The target is the tetratricopeptide TPR_2 repeat protein from Pseudanabaena sp. ABRG5-3.

Target sequence (residues unprefixed below): MYFYLNPQPSYALPQQSPTLISSLDAAALYARGVQKQRKGDFKGAIADYTASIRLNPKNADAYFNRGFVNRIRELGGNL

Starting antibody Fv (heavy chain H:, light chain L:, each numbered sequentially): VH: QVQLVQSGSELKKPGASVKVSCKASEYTLTEYFINWVKQAPGQGFEWMGWIFPVKDIKTYAQGFTGRFVFSLDTSVSTAYLQISSLKAEDTATYYCANMDFNLIGYWGQGTTVTVSS VL: DVVMTQTPPSLPVNPGEPASISCRSSQSLLHEHGSSRVHWYLQKPGQSPQLLIYKVSNRFSGVPDRFSGSGSGTDFTLKISWVEAEDVGVYFCSQDMHYPYTFGGGTKLEIK

Backbone model:
């Protein structure tokens, strides 16, 4: 079993990319966004996902997670 | 390993209320959404909505916006489903389940609520 | 609502035989930037559901490799390359891309 993963590990992993340096920066931003989302820092998570997407526009989970957090903010108003 | 342990099954009369508990173990309740899912006898699953403990944010599916209330007590890592004004159609097994990044993963054992005259 | 239609509703199988379960969505689940979010659960007799496959084709922790998932768009399939007695139960597909989240009607796998 994957030692770095919770029960839903694949969407928390950095995307694999042939542009490793850019992907590593994108992966770090994505991982930070994931941690912010778990703690309820939705504004911070959106910013990190957006920055991650700019560096790696192929990470489907970053788009999905950002969309989900945006919807939560709409439901909760001033989150 | 994550475990969600639910309160015992209940027999109720129409018009009564019930409060189902869902206690999380081995992880911080505040990091995951808790979903509630209904399974009526002989039927499939019907998603009722979720609660996010960190911000006390709730979403209810359209059919569950009235008599159903999600709540939580983070001090004892427990989520609750309250159903008021019970009807025969509320007879079902109710599950809590954790959700991480929209994926429902681990489920409680279920709580059967039977509403009978 | 996205309707998830499973076939067959009942699937009697001899041990050691393969099994295949179909799940069709009432609308495309093709995501603009990625794969579909269709998941598979098993509810064994007297137990709560357990996650088997997530995001179409990923096996959850501890799930044997005889289980596999595939599909895209509206058509999704769970395959068991050989059925064992412990596989008995009801299999459900689900989607979590659109509110409300919805589940298939279930497929009861039985040993002949």

All structures and changes in binding described here are computed predictions, and none has been checked by measurement.

The H:N98A variant is thought to bind about as well as its parent, the best design so far. Neither side chain at this CDR-H3 position holds a steady target contact. The binder shifts, H:N102 gains hydrogen bonds to Q37 and N65, and H:F101 leaves Q37. The parent stays.

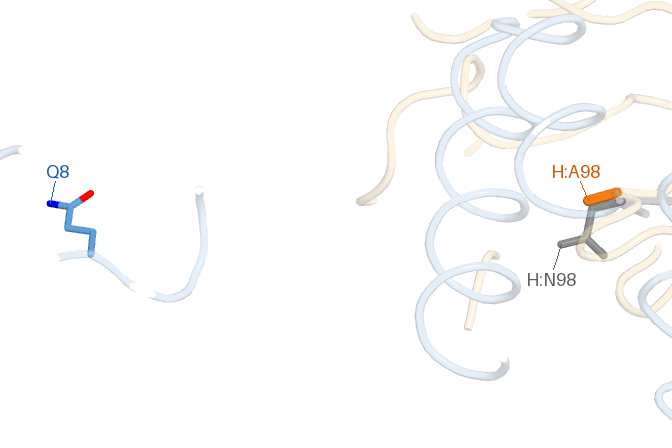
H:N98A near target Q8, with the old side chain gray, the new one orange and the target blue. These views use one predicted model apiece and draw its polar contacts as dashes; a bond that most other predictions lack is treated as absent in the text.

H:W50Y with H:D100L is predicted to weaken binding. In CDR-H2, tryptophan covers F68 and I72, while the smaller tyrosine reaches only F68. In CDR-H3, leucine rests against Y2 but cannot make aspartate's salt bridge to R38. Either loss could be responsible, and neither substitution is kept.

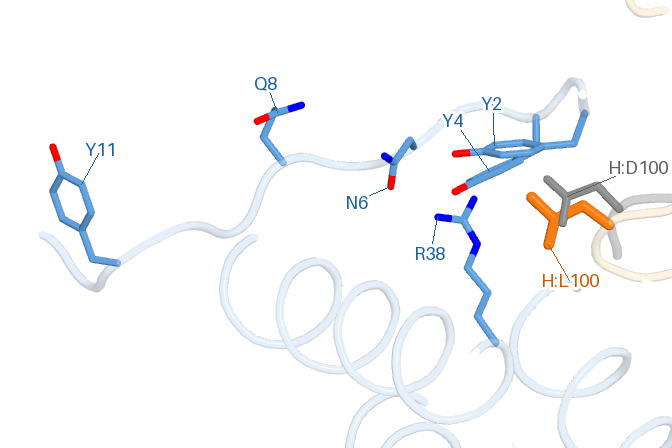
H:D100L with target Y2, Y4 and R38.

In silico, L:R37K should lower affinity. Lysine keeps the charge in CDR-L1 and still lies against F64, which gains L:H31 as a neighbor and loses H:N102. Arginine's flat guanidinium may suit the aromatic ring better, though the contacts do not settle this. Arginine stays.

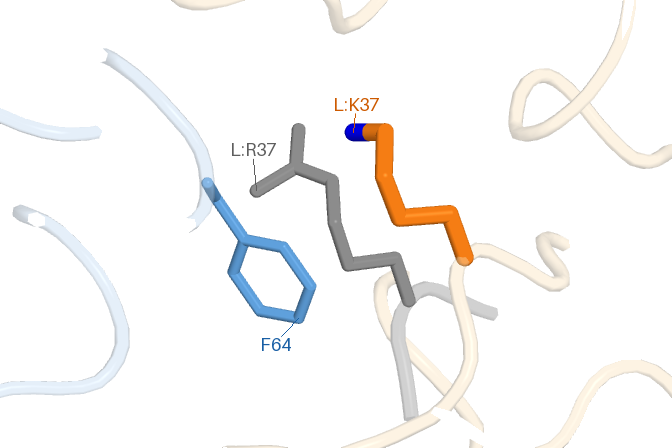
L:R37K beside target F64.

The H:D100E variant is dropped, as it is predicted to bind worse. The salt bridge to R38 survives, but the pose moves and neighboring H:F101 comes away from Q37 and R38. The extra methylene probably displaces the loop, so the right charge alone seems insufficient.

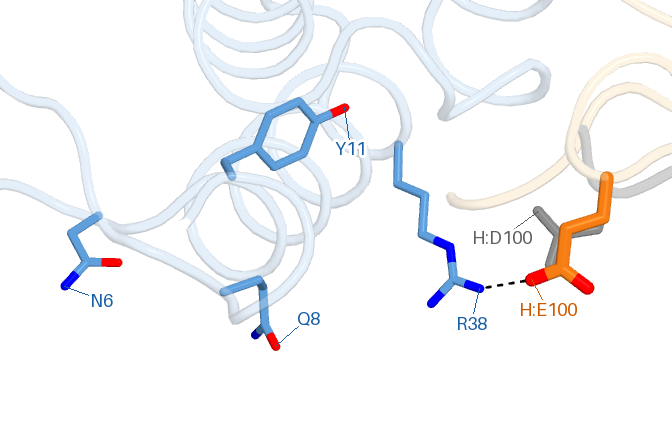
H:D100E with target R38, N6, Q8 and Y11.

The H:F33I, H:F52Y and H:I57L variant is thought to be less able to bind. Position 33, in CDR-H1, keeps F68 but loses I72. In CDR-H2, tyrosine retains F42 and adds I72 and a hydrogen bond to the Q37 backbone, while leucine holds F42 and I72 but loses L79. The pose shifts, and the gains apparently fail to offset the lost hydrophobic contacts. The parent is retained.

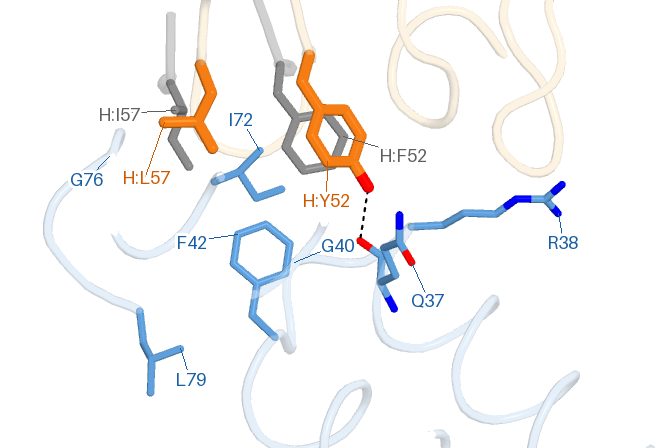
H:F52Y and H:I57L with target Q37, F42, I72 and L79.

L:R37G weakens binding in the model. Without a side chain, this position only grazes F64. The binder resettles with L:K55 against F64 and L:Y99 against L75, but the substitution is rejected. Together with the lysine result, this suggests that arginine covers F64 especially well.

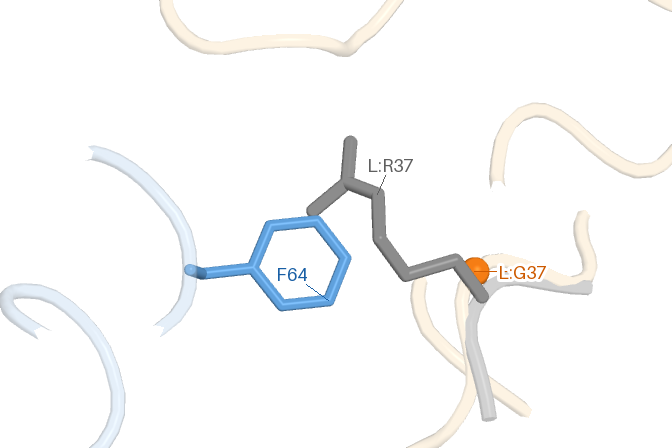
L:R37G and target F64, with the old binder laid onto the new pose.

In silico, combining H:E31T, H:F52W and L:D96Y should reduce affinity. CDR-H1 position 31 loses its faint contact with R38, tryptophan spreads from F42 onto Q37 and F68, and CDR-L3 position 96 still just brushes F64. The shifted pose brings new contacts, including G77 and L79, but separates H:F33 from I72, H:F101 from R38 and H:N102 from F64. Added bulk may be unsettling the fit, and none of these is kept.

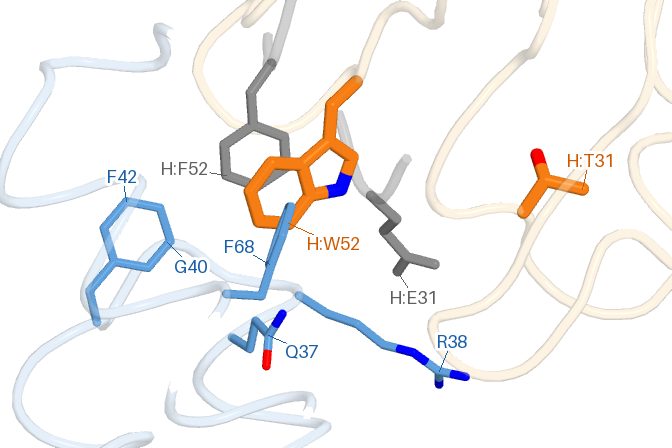
H:F52W and H:E31T with target Q37, R38, F42 and F68.

The H:W50L and H:F52Q variant is discarded, with far worse predicted binding. The parent's CDR-H2 rings cover F68, I72 and F42. The variant cannot be placed on the target reliably, so its contacts are unknown. Removing both rings plausibly leaves too little to cover this hydrophobic patch.

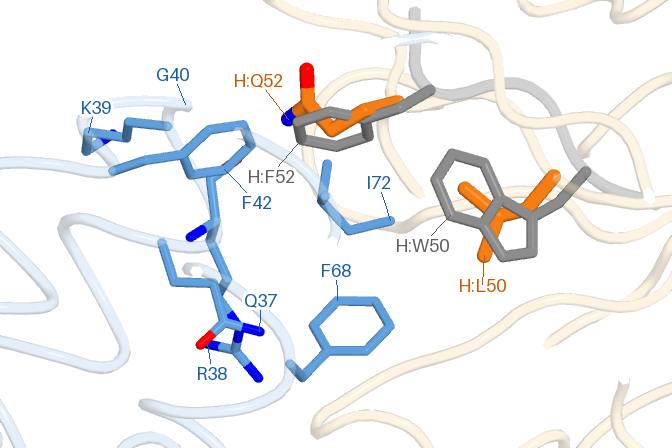
H:F52Q and H:W50L with target F42, F68 and I72.

The H:N102G and L:G34L variant is thought to be better able to bind. Glycine in CDR-H3 gives up asparagine's packing against F64 and F68, only skimming the latter. In CDR-L1, leucine replaces a glycine that hardly reached A60 and settles against Y63 and F64, a natural match for those rings. The pose adjusts, and H:F52 replaces H:F101 against R38. The leucine contact is a plausible source of the gain, but is not tested alone. This design becomes the parent.

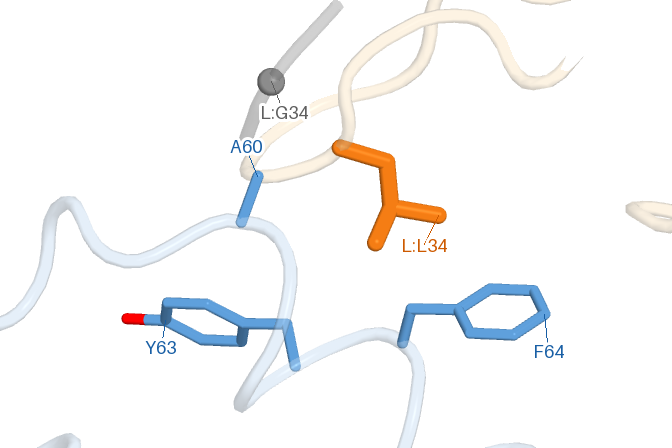
L:G34L with target A60, Y63 and F64.

H:F52S with H:K55T and H:T59H has little effect on predicted binding. Within CDR-H2, serine loses R38 and F42, threonine moves position 55 from G40 to F42, and histidine exchanges a hydrogen bond to the G77 backbone for contact with L75. In the shifted pose, H:W50 and H:I57 also reach L75, though H:I57 leaves F42. The ring at 52 thus appears dispensable when other contacts compensate. The parent stays.

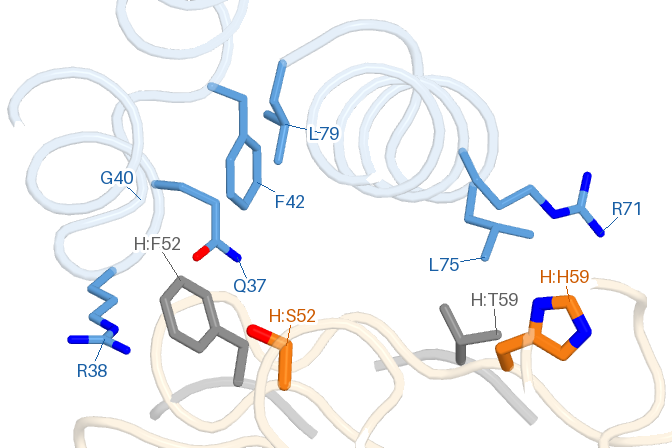
H:T59H and H:F52S with target R38, F42 and L75.

In silico, H:F101Y with L:K55H should lower affinity sharply. Tyrosine keeps phenylalanine's contacts with V34, Q37 and N65 and adds F64. In CDR-L2, the shorter, mostly neutral histidine loses lysine's salt bridge and scarcely reaches D61. That loss is a likely cause, although the added hydroxyl could also contribute. Both are rejected.

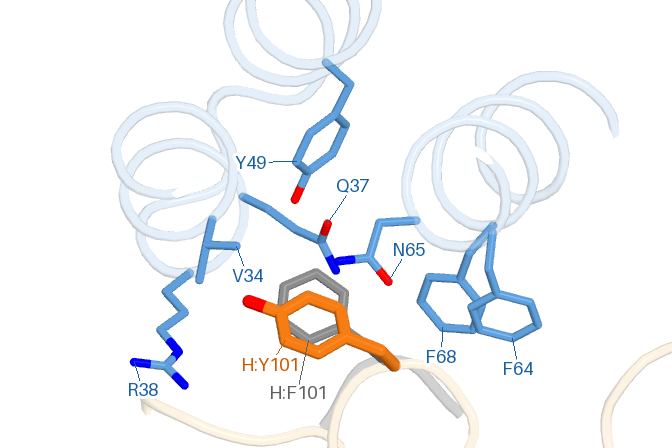
H:F101Y with target V34, Q37, F64 and N65.

The H:F101W variant is dropped for weaker predicted binding. Tryptophan retains V34, Q37 and N65 and extends to F68 and V69. The wider contact does not explain the result, but a large ring may sit poorly beside the polar amides of Q37 and N65.

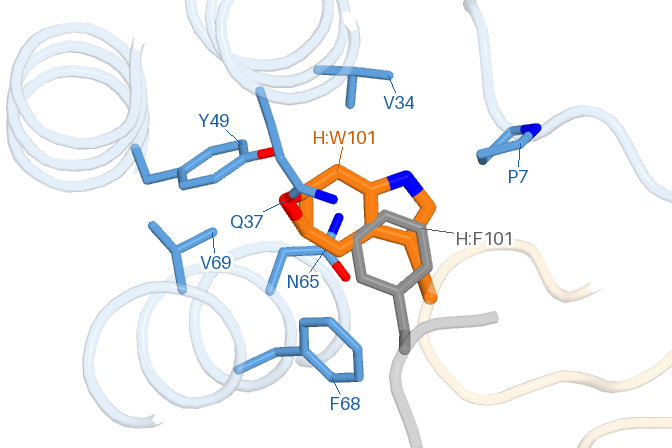
H:F101W with target V34, Q37, N65, F68 and V69.

The H:Y32H, H:G102D and L:H98K variant is thought to be much less able to bind. CDR-H1 position 32 and CDR-L3 position 98 lose marginal contacts with R38 and R71, respectively. Aspartate, replacing the glycine near F68, puts a negative charge close to D61. Repulsion is a likely contributor, and a new contact between H:W50 and F68 does not rescue the design. The parent is unchanged.

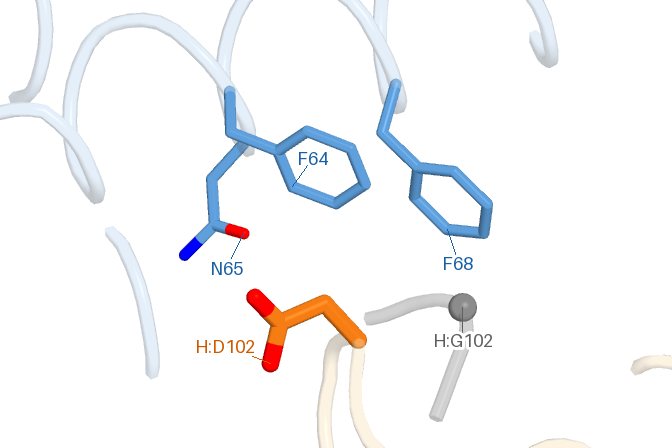
H:G102D with target F64, N65 and F68.

H:F101S with L:S35N and L:Y99L is predicted to improve binding. Serine gives up the ring's packing and instead hydrogen-bonds to Q37 and N65. CDR-L1 position 35 remains at the fringe of A60, while leucine in CDR-L3 keeps R71 but releases L75 and L79. As the pose shifts, H:W50 gains F68 and H:F52 leaves R38. A small hydroxyl side chain may suit the amides better than any ring tried, although serine's own share is not isolated. All three pass into the new parent.

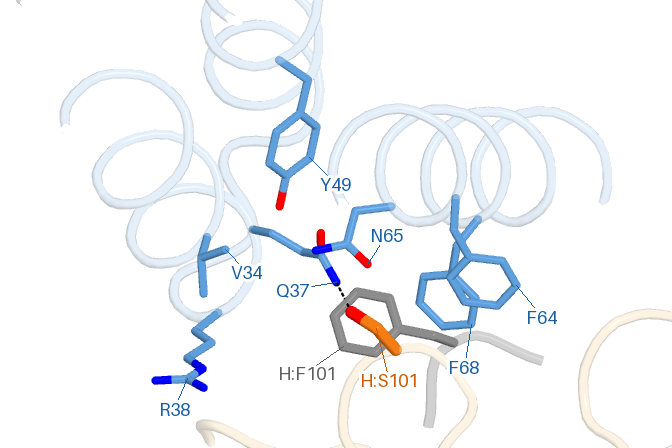
H:F101S with target V34, Q37 and N65.

In silico, H:L29F should raise affinity. Neither residue at this CDR-H1 position contacts the target steadily. However, nearby H:E31 now lies against R38 and forms a salt bridge with K39, which H:V54 leaves. The larger side chain may act indirectly by repositioning the loop. It is carried forward.

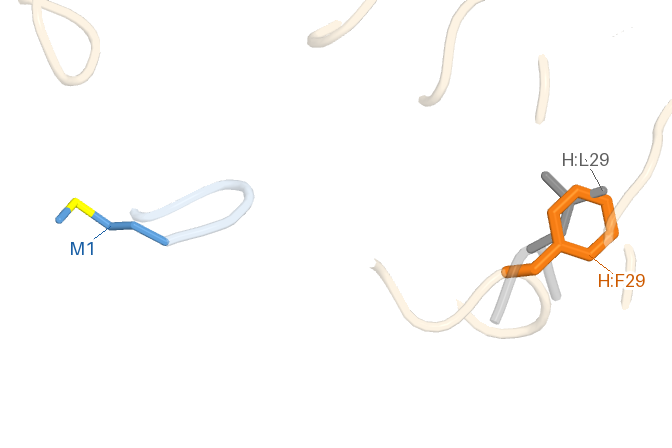
H:L29F with target M1.

The H:T30S variant brings no clear gain or loss in predicted binding. Both small hydroxyl side chains in CDR-H1 only brush R38, so the methyl group seems to matter little. Elsewhere, L:F60 loses contact with Y4. The parent stays.

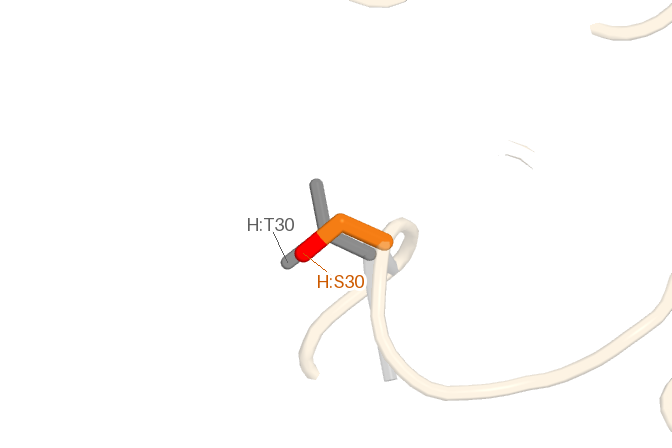
H:T30S, with no target residue close enough to be drawn.

The best design carries H:L29F, H:F101S, H:N102G, L:G34L, L:S35N and L:Y99L. It has a confidently modelled interface and is predicted to bind far better than the starting antibody.

Final sequence: VH: QVQLVQSGSELKKPGASVKVSCKASEYTFTEYFINWVKQAPGQGFEWMGWIFPVKDIKTYAQGFTGRFVFSLDTSVSTAYLQISSLKAEDTATYYCANMDSGLIGYWGQGTTVTVSS VL: DVVMTQTPPSLPVNPGEPASISCRSSQSLLHEHLNSRVHWYLQKPGQSPQLLIYKVSNRFSGVPDRFSGSGSGTDFTLKISWVEAEDVGVYFCSQDMHLPYTFGGGTKLEIK

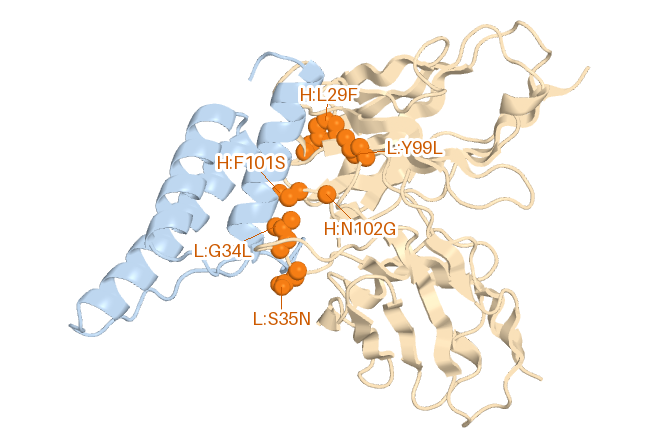
The final complex, with the target pale blue, the binder pale orange and side chains that differ from the start as orange spheres.

The predictions favor hydrophobic cover over the target's F42, F68 and I72, supplied by H:F33, H:W50, H:F52 and H:I57, and over Y63 and F64, supplied by L:H33, L:L34 and the arginine L:R37. Aromatic residues also meet Y2 and Y4, and L:L99 lies against R71. Polar sites are best served by matched partners: a short acid at H:100 for R38, glutamate at H:31 for K39, lysine at L:55 for D61, and serine at H:101 for Q37 and N65. Phenylalanine at H:29 appears to help from behind the interface.

The predictions disfavor larger rings at H:101, a longer acid at H:100, and lysine or glycine at L:37. Results from combined substitutions also argue against an acid near D61, giving up the salt bridge to it, and removing both CDR-H2 aromatic rings together.